# Substitutions in a minibinder against a Betaproteobacteria transmembrane protein

The target was a transmembrane protein from Betaproteobacteria.

Target sequence: MKSNVSYLGAWLAAAGLAFALAFAAPNDSSVMGRLPAFMAQTLLRQPVTVPEGLPSDRTLALITFKRGQRADVESWIQGMNLRNDPSITWMRMPVLNDPGTLTGRSAVEDRLLQHYTADSERAKMVPVFTDRASFVRSAGLASTDQVYAVVVNRQGEVLARVEGQFDADKAQTLRETLRSQSF

Starting binder sequence: MNFTKEEKIIIAELFREYAEYLKKNDIEAFHKLRDALYFTYAYGDGDPELLELMFKAMIEVEAMQ

Predicted starting complex, target first:
């Protein structure tokens, strides 16, 4: 028991250190924020190294913190027709408290697999187990009470950010940012 | 609902007793309870202080023989 508590503490310290190191980079000209560096995987166990390993230099991340936010994410996916638009690289990113044990992470991932049964859905789901307050501060988010749709590059810079449910004007901002020339 | 800190401690101890009972008497139900708590913890659903107390209790019960 004591050794398991020690490992949990070490895991939390390691996660906190990784966030601190991600924040050590100089502030850039973006006032919107920066995604911290982390290693994650899809529900198909495909590794995703954020931000350097993002599949595109402009990736749409649909960030959630709470279970009740799924409908708002779905509104973005349907409203922007993301499932049928191969020109947009996108992912769902639930940002979750880290239970600190393999059993705890596996239980969460197994429950997500029960909710997302199709491989096409699983490939777009990238759960992040982290210190949520630190993630919120780094990414420039106001709270965990909303869904966020952010456009992020391979340097982790937040190039556009909107919140809440799908809205056509907000979606236009995201599309303009996703289509902006990045030569 | 506004529970006091003392009420939250009592609720977490009742939860621990129930989890121990299930682990001894119905392991399948225990695993369902455990997994539901870990999922709730990951999303932070509910009162943070109570959730931390219940999470700690579950970790301890899970480690029991």
């Amino acid at each position: 028991m004591k050794s398991n508590v020690s490992y949990l503490g070490a895991w939390l310290a390691a996660a906190g250190l990784a966030f601190a190191l991600a924040f050590a980079a100089p502030n850039d000209s973006s006032v919107m924020g920066r995604l911290p560096a982390f290693m994650a995987q899809t529900l198909l166990r495909q590794p995703v190294t954020v931000p350097e390993g993002l599949p595109s230099d402009r990736t749409l991340a649909l960030i959630t913190f709470k279970r009740g936010q799924r409908a708002d994410v779905e509104s973005w996916i349907q409203g922007m027709n993301l499932r049928n638009d191969p020109s947009i690289t996108w992912m769902r990113m639930p940002v979750l408290n880290d239970p600190g044990t393999l059993t705890g992470r596996s239980a969460v991932e197994d429950r997500l697999l029960q909710h997302y049964t199709a491989d096409s859905e699983r490939a777009k789901m990238v759960p992040v187990f982290t210190d949520r307050a630190s993630f919120v501060r780094s990414a420039g988010l106001a709270s965990t009470d909303q869904v966020y749709a952010v456009v992020v590059n391979r340097q982790g810079e937040v190039l556009a950010r909107v919140e809440g449910q799908f809205d056509a004007d907000k979606a236009q901002t995201l599309r303009e940012t996703l289509r902006s020339q990045s030569f | 609902m506004n529970f006091t800190k003392e009420e939250k401690i009592i609720i977490a101890e009742l939860f621990r007793e129930y989890a121990e009972y299930l682990k001894k008497n119905d392991i399948e139900a225990f695993h369902k309870l455990r997994d539901a708590l870990y999922f709730t913890y990951a999303y932070g659903d509910g009162d943070p202080e109570l959730l931390e107390l219940m999470f700690k209790a579950m970790i301890e019960v899970e480690a029991m023989q």

Every structure here was computed, and every statement about binding is a prediction from a modelled interface, not a measurement.

Trial 1. We begin with Y43S, in the binder's second helix. The tyrosine lay against the target's F65, K66, R67 and L96, and its backbone hydrogen-bonded to target R132. The predicted verdict on binding: worsened, so the starting design remained the baseline. The variant could not be placed reliably on the target, leaving no new contacts to read. Serine was probably too small to replace the ring.

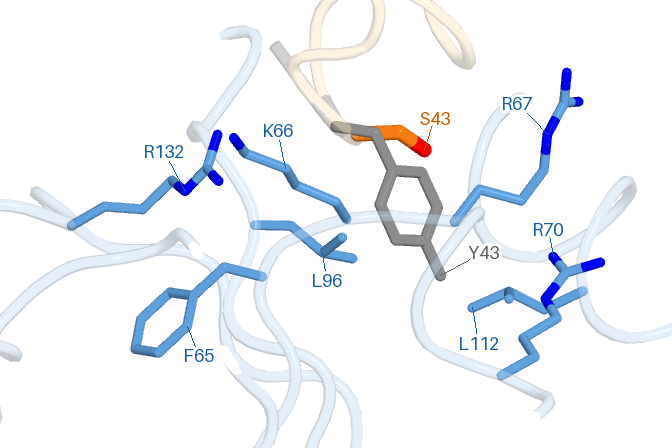
Binder substitution Y43S, with the old side chain gray, the new one orange, and target residues including F65, K66, R67, L96 and R132 blue. The close-ups each come from a single predicted structure, whose polar contacts are dashed; a bond that most other predictions lack is treated as absent in the text.

Trial 2. Y43T replaced the same tyrosine, which touched target F65, K66, R67, L96 and R132. With threonine built in, the target was predicted to find the binder a looser partner, and the baseline stood. Again, no trustworthy bound arrangement emerged. Serine and threonine both retain a hydroxyl, which suggested that tyrosine's reach and aromatic surface were what mattered.

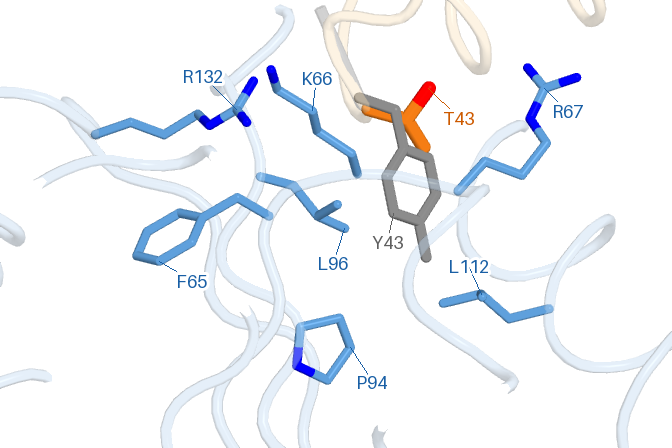
Binder substitution Y43T, with target residues including F65, K66, R67, L96 and R132.

Trial 3. F39I changed a second-helix phenylalanine that rested on the target's R67, V108, R111 and L112. This went down as a large predicted improvement and became the baseline. The isoleucine touched target A107, V108 and R111, while binder Y38 lost target A107 and binder A42 lost target V108. A compact, branched hydrophobic group may have fitted this target helix more comfortably than a ring.

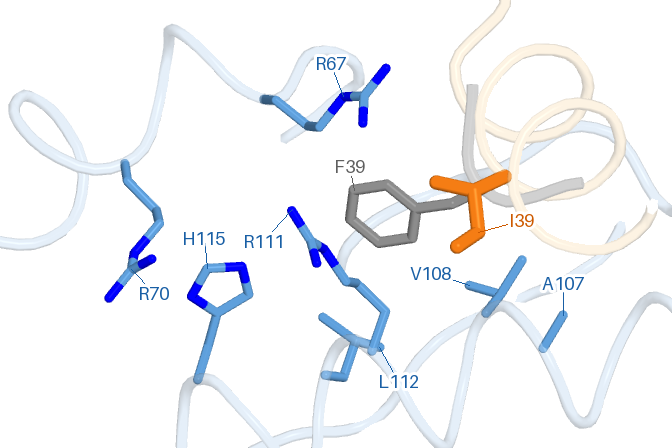
Binder substitution F39I, with target residues including R67, A107, V108, R111 and L112.

Trial 4. Next door, Y38Q replaced a tyrosine lying on the target's T103 and G104. What we got was a large decline in predicted binding, and the tyrosine stayed. Glutamine kept only the G104 contact. Glycine leaves the target's backbone exposed, and a flat ring probably covered that surface better than a flexible, polar chain.

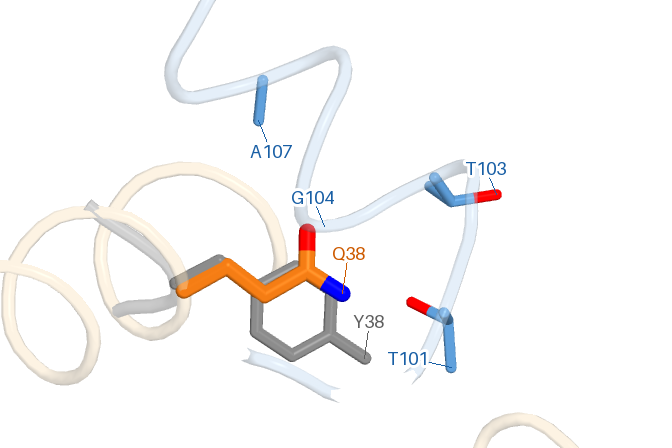
Binder substitution Y38Q beside target T101, T103, G104 and A107.

Trial 5. H31E and L37M came together in the second helix, where neither original residue had a lasting contact with the target. The computed verdict on binding: improved, and both were carried forward. Neither new residue engaged the target consistently either, so the contacts did not explain the gain, and we cannot credit one substitution over the other.

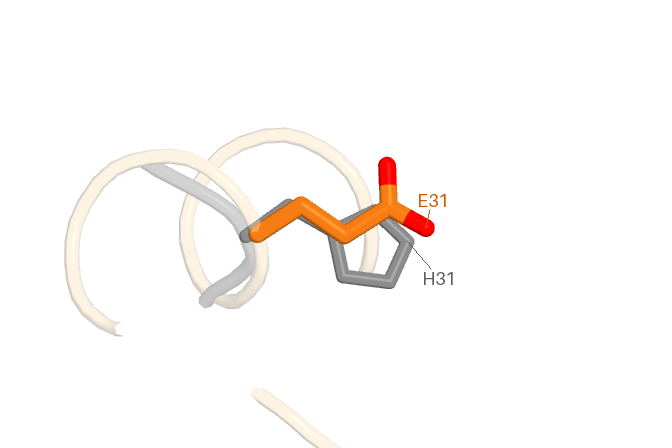
Binder substitution H31E, with no target residue near enough to be drawn.

Trial 6. In the binder's third helix, F55N replaced a phenylalanine that leaned on target P99. The target was predicted to find this a much tighter partner, and it became the baseline. The asparagine hydrogen-bonded to the backbone of P99. Binder Y38, Y41 and I59 also gained contacts with target P99, D98 and T101, respectively. The small amide seemingly satisfied a backbone carbonyl while letting the target's loop settle closer.

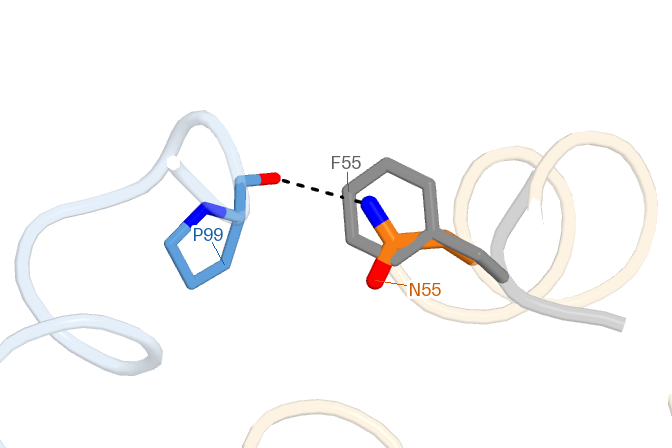
Binder substitution F55N beside target P99.

Trial 7. R34M changed a second-helix arginine touching target T103, and N55T changed the asparagine bonded to the backbone of target P99. The pair registered as a large predicted regression from the baseline and was dropped. Methionine still touched T103, but threonine made no persistent contact, and binder Y38 lost P99. Threonine may have been too short to make the hydrogen bond, although the methionine could have shared the blame.

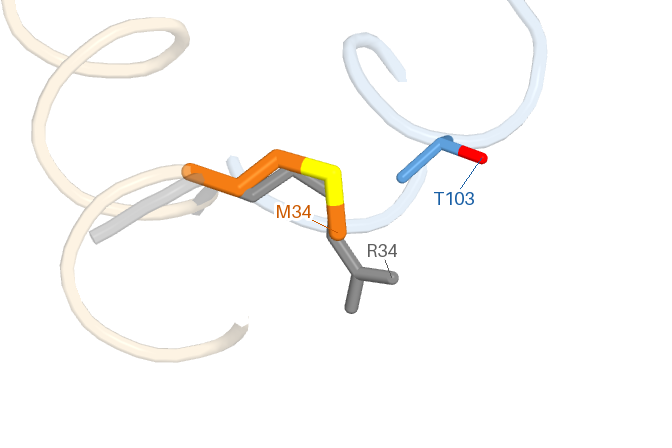
Binder substitution R34M beside target T103.

Trial 8. E62I replaced a third-helix glutamate that, in the baseline, both touched target T103 and hydrogen-bonded to it. Introducing it brought a steep decline in modelled binding, so the glutamate stayed. Isoleucine found no regular partner. Binder R34 lost target T103 and binder I39 lost target A107, although binder Y38 gained A107 and a hydrogen bond to target T101. Removing a polar anchor probably shifted the interface unfavorably.

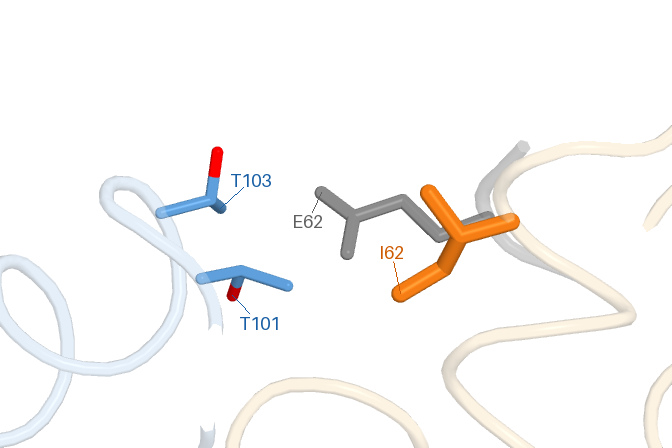
Binder substitution E62I beside target T101 and T103.

Trial 9. E62P changed that same glutamate, the hydrogen-bond partner of target T103. The predicted verdict on binding: worsened, leaving the baseline in place. Proline made no sustained target contact, so the lost hydrogen bond was again a likely cause. Proline can also disturb a helix, though perhaps less so this near the chain's end.

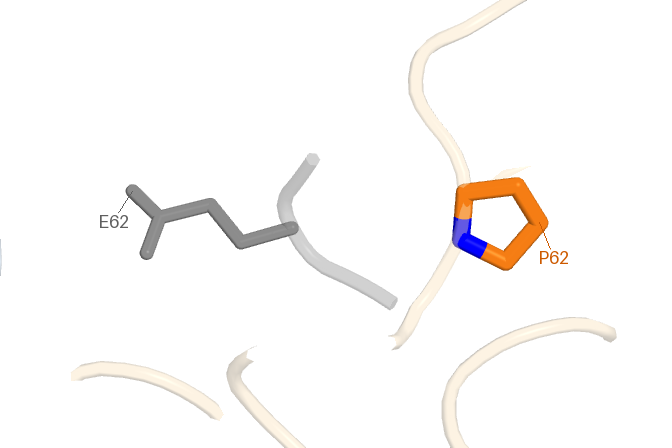
Binder substitution E62P, with the old binder overlaid on the new pose and no target residue near enough to be drawn.

Trial 10. Y38W enlarged the ring that now covered target P99, T103 and G104, while D45H replaced a binder loop aspartate salt-bridged to target R67. With both built in, the target was expected to find a far looser partner, and neither was kept. Tryptophan held the old contacts and added target T101, and the backbone of binder A42 gained a hydrogen bond to target R132. However, histidine only grazed R67, and binder E62 lost its hydrogen bond to T103. Those polar losses plausibly outweighed the gains, but the substitutions' effects could not be separated.

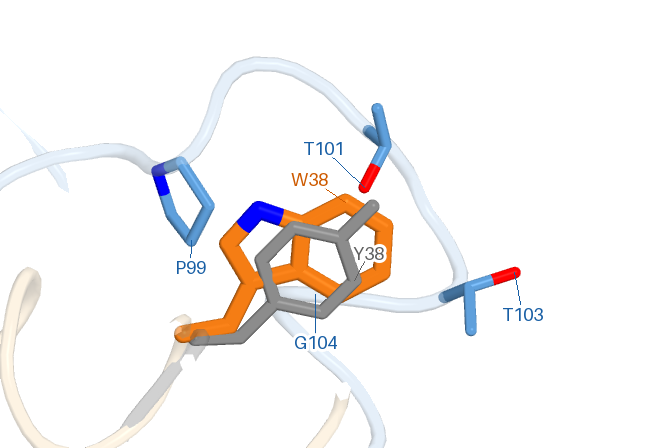
Binder substitution Y38W beside target P99, T101, T103 and G104.

Trial 11. R34W replaced the arginine on target T103, and I59K replaced a third-helix isoleucine on target T101. This entered as a large computed regression, and the baseline held. Tryptophan touched target T103 and A107, while lysine kept T101 and hydrogen-bonded to the backbone of target P99. Binder A42 regained target V108, but binder D35 and I39 lost A107, and binder Y41 lost target D98. The bulky tryptophan may have displaced its neighbors, or the lysine's charge may have been costly to bury.

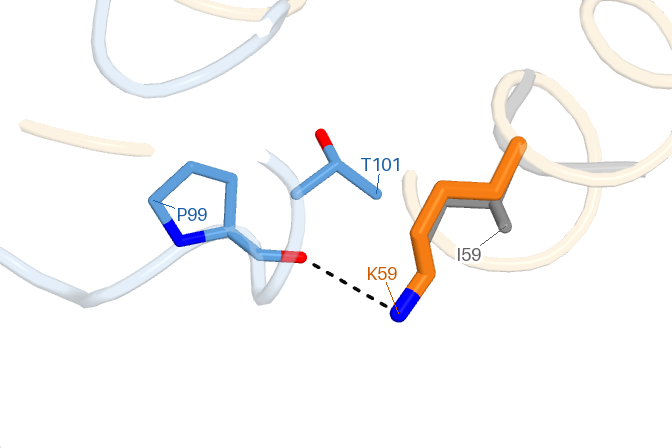
Binder substitution I59K beside target P99 and T101.

Trial 12. G44L changed a glycine in the loop after the second helix, in only glancing contact with target N97 and R132. The result was a decline in predicted binding, and glycine was retained. Leucine's contact with those residues was just as faint, so the contacts offered no explanation. Perhaps the turn needed backbone angles that glycine adopts more easily.

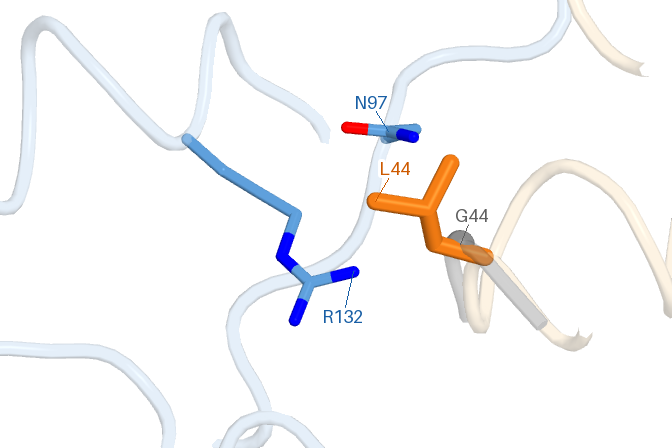
Binder substitution G44L beside target N97 and R132.

Trial 13. Y38L replaced the second-helix tyrosine spanning target P99, T103 and G104. The modelled verdict on binding: greatly worsened, so the baseline stood. Leucine kept T103 and G104 but missed P99. Binder Y41 also lost target D98, and binder E62 lost its hydrogen bond to T103. Taken with the glutamine result, this suggested that tyrosine's shape supported the surrounding interface in a way that hydrophobicity alone could not.

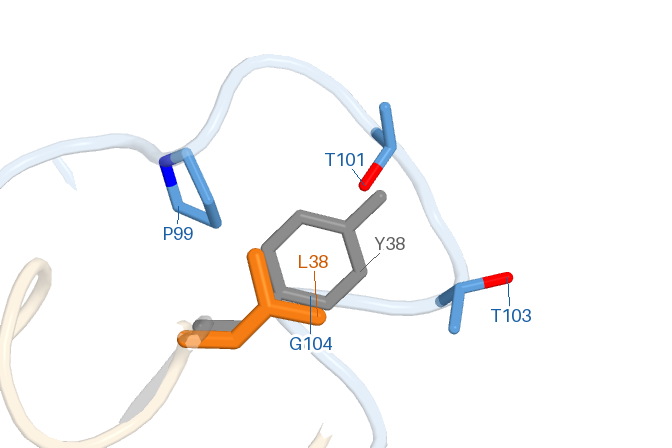
Binder substitution Y38L beside target P99, T101, T103 and G104.

Trial 14. A42G changed a second-helix alanine bonded backbone to backbone with target N97, and I59A shortened the isoleucine on target T101. The target was predicted to find this binder a looser partner, and both substitutions were discarded. Glycine preserved the backbone bond, but binder A59 had no stable contact. Binder I39 lost target V108, and binder Y43 lost target K66. Reduced packing, a more flexible helix, or both could have been responsible.

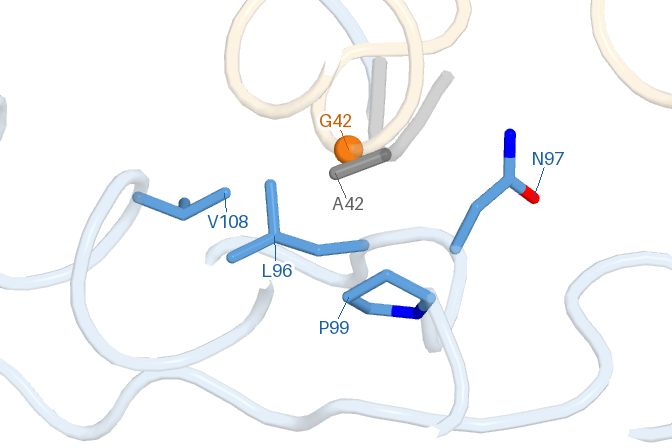
Binder substitution A42G beside target L96, N97, P99 and V108.

Trial 15. E62Q put an amide in place of the third-helix carboxylate bonded to target T103. This went down as essentially no predicted change, and the baseline kept its glutamate. Glutamine maintained both the packing and the hydrogen bond. Set beside isoleucine and proline, it suggested that reaching and bonding to T103 mattered more than negative charge.

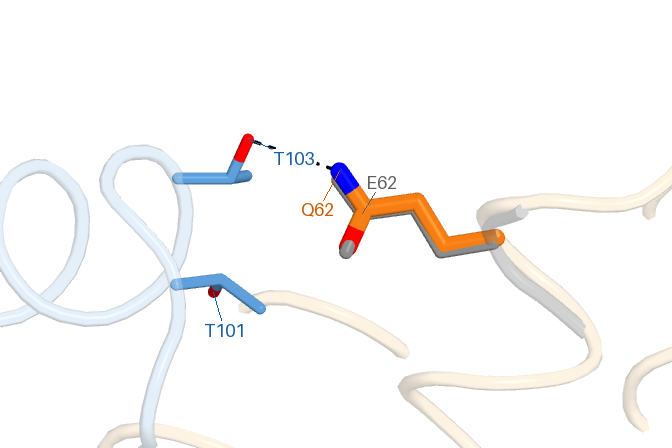
Binder substitution E62Q beside target T101 and T103.

Trial 16. N55Y replaced the third-helix asparagine bonded to the backbone of target P99. Introducing it gave a large decline in predicted binding, so asparagine stayed. Tyrosine also bonded to that backbone and rested against the proline, but binder Y38 lost P99 and binder I59 lost target T101. The hydrogen bond alone was apparently not enough: like the original phenylalanine, a large ring probably held its neighbors away from the target's loop.

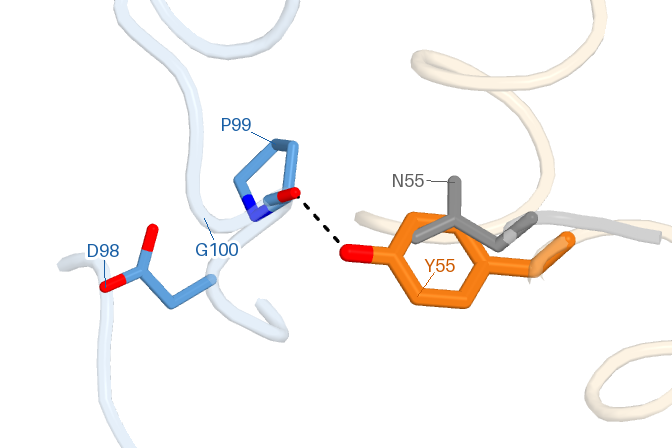
Binder substitution N55Y beside target D98, P99 and G100.

The best design overall came from trial 6 and carried H31E, L37M, F39I and F55N. It was predicted to bind far better than the starting design, with a confidently modelled interface.

Final binder sequence: MNFTKEEKIIIAELFREYAEYLKKNDIEAFEKLRDAMYITYAYGDGDPELLELMNKAMIEVEAMQ

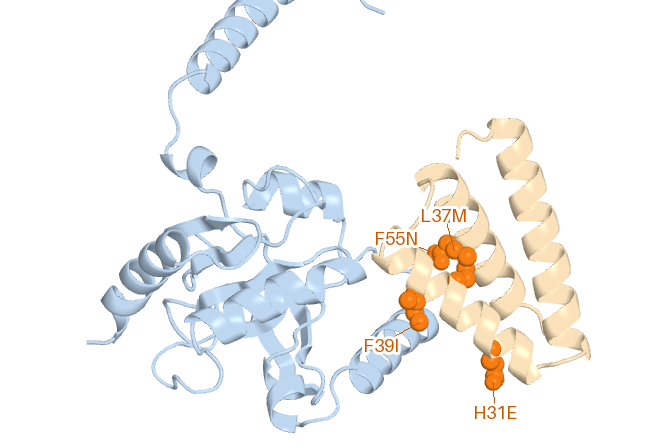
The whole final complex, with the target pale blue, the binder pale orange, and side chains that differ from the start shown as orange spheres.

So what did this target want from a binder? On the binder's second helix, the predictions favored a compact hydrophobic isoleucine at 39 against target A107, V108 and R111. They favored tyrosine at 38 across target P99, T103 and G104, and tyrosine at 43 against target K66, R67 and L96. The backbones of binder Y41 and A42 bonded to target N97, and binder D45 paired with target R67, although no trial isolated those interactions.

On the third helix, the predictions favored a small hydrogen-bond donor, asparagine, at 55 for the backbone of target P99, and glutamate or glutamine at 62 for target T103. Binder I59 on target T101 and binder R34 on target T103 were changed only in paired substitutions, so their individual needs remained uncertain. Likewise, binder E31 and M37 were favored only as a pair.

The predictions argued against small polar residues at binder position 43, loss of the ring at 38, a bulky ring at 55, leucine in place of the loop glycine at 44, and side chains unable to hydrogen-bond at 62. They also warned against judging a substitution by its own contacts alone, since several variants gained contacts at the changed position, lost them nearby and fared far worse.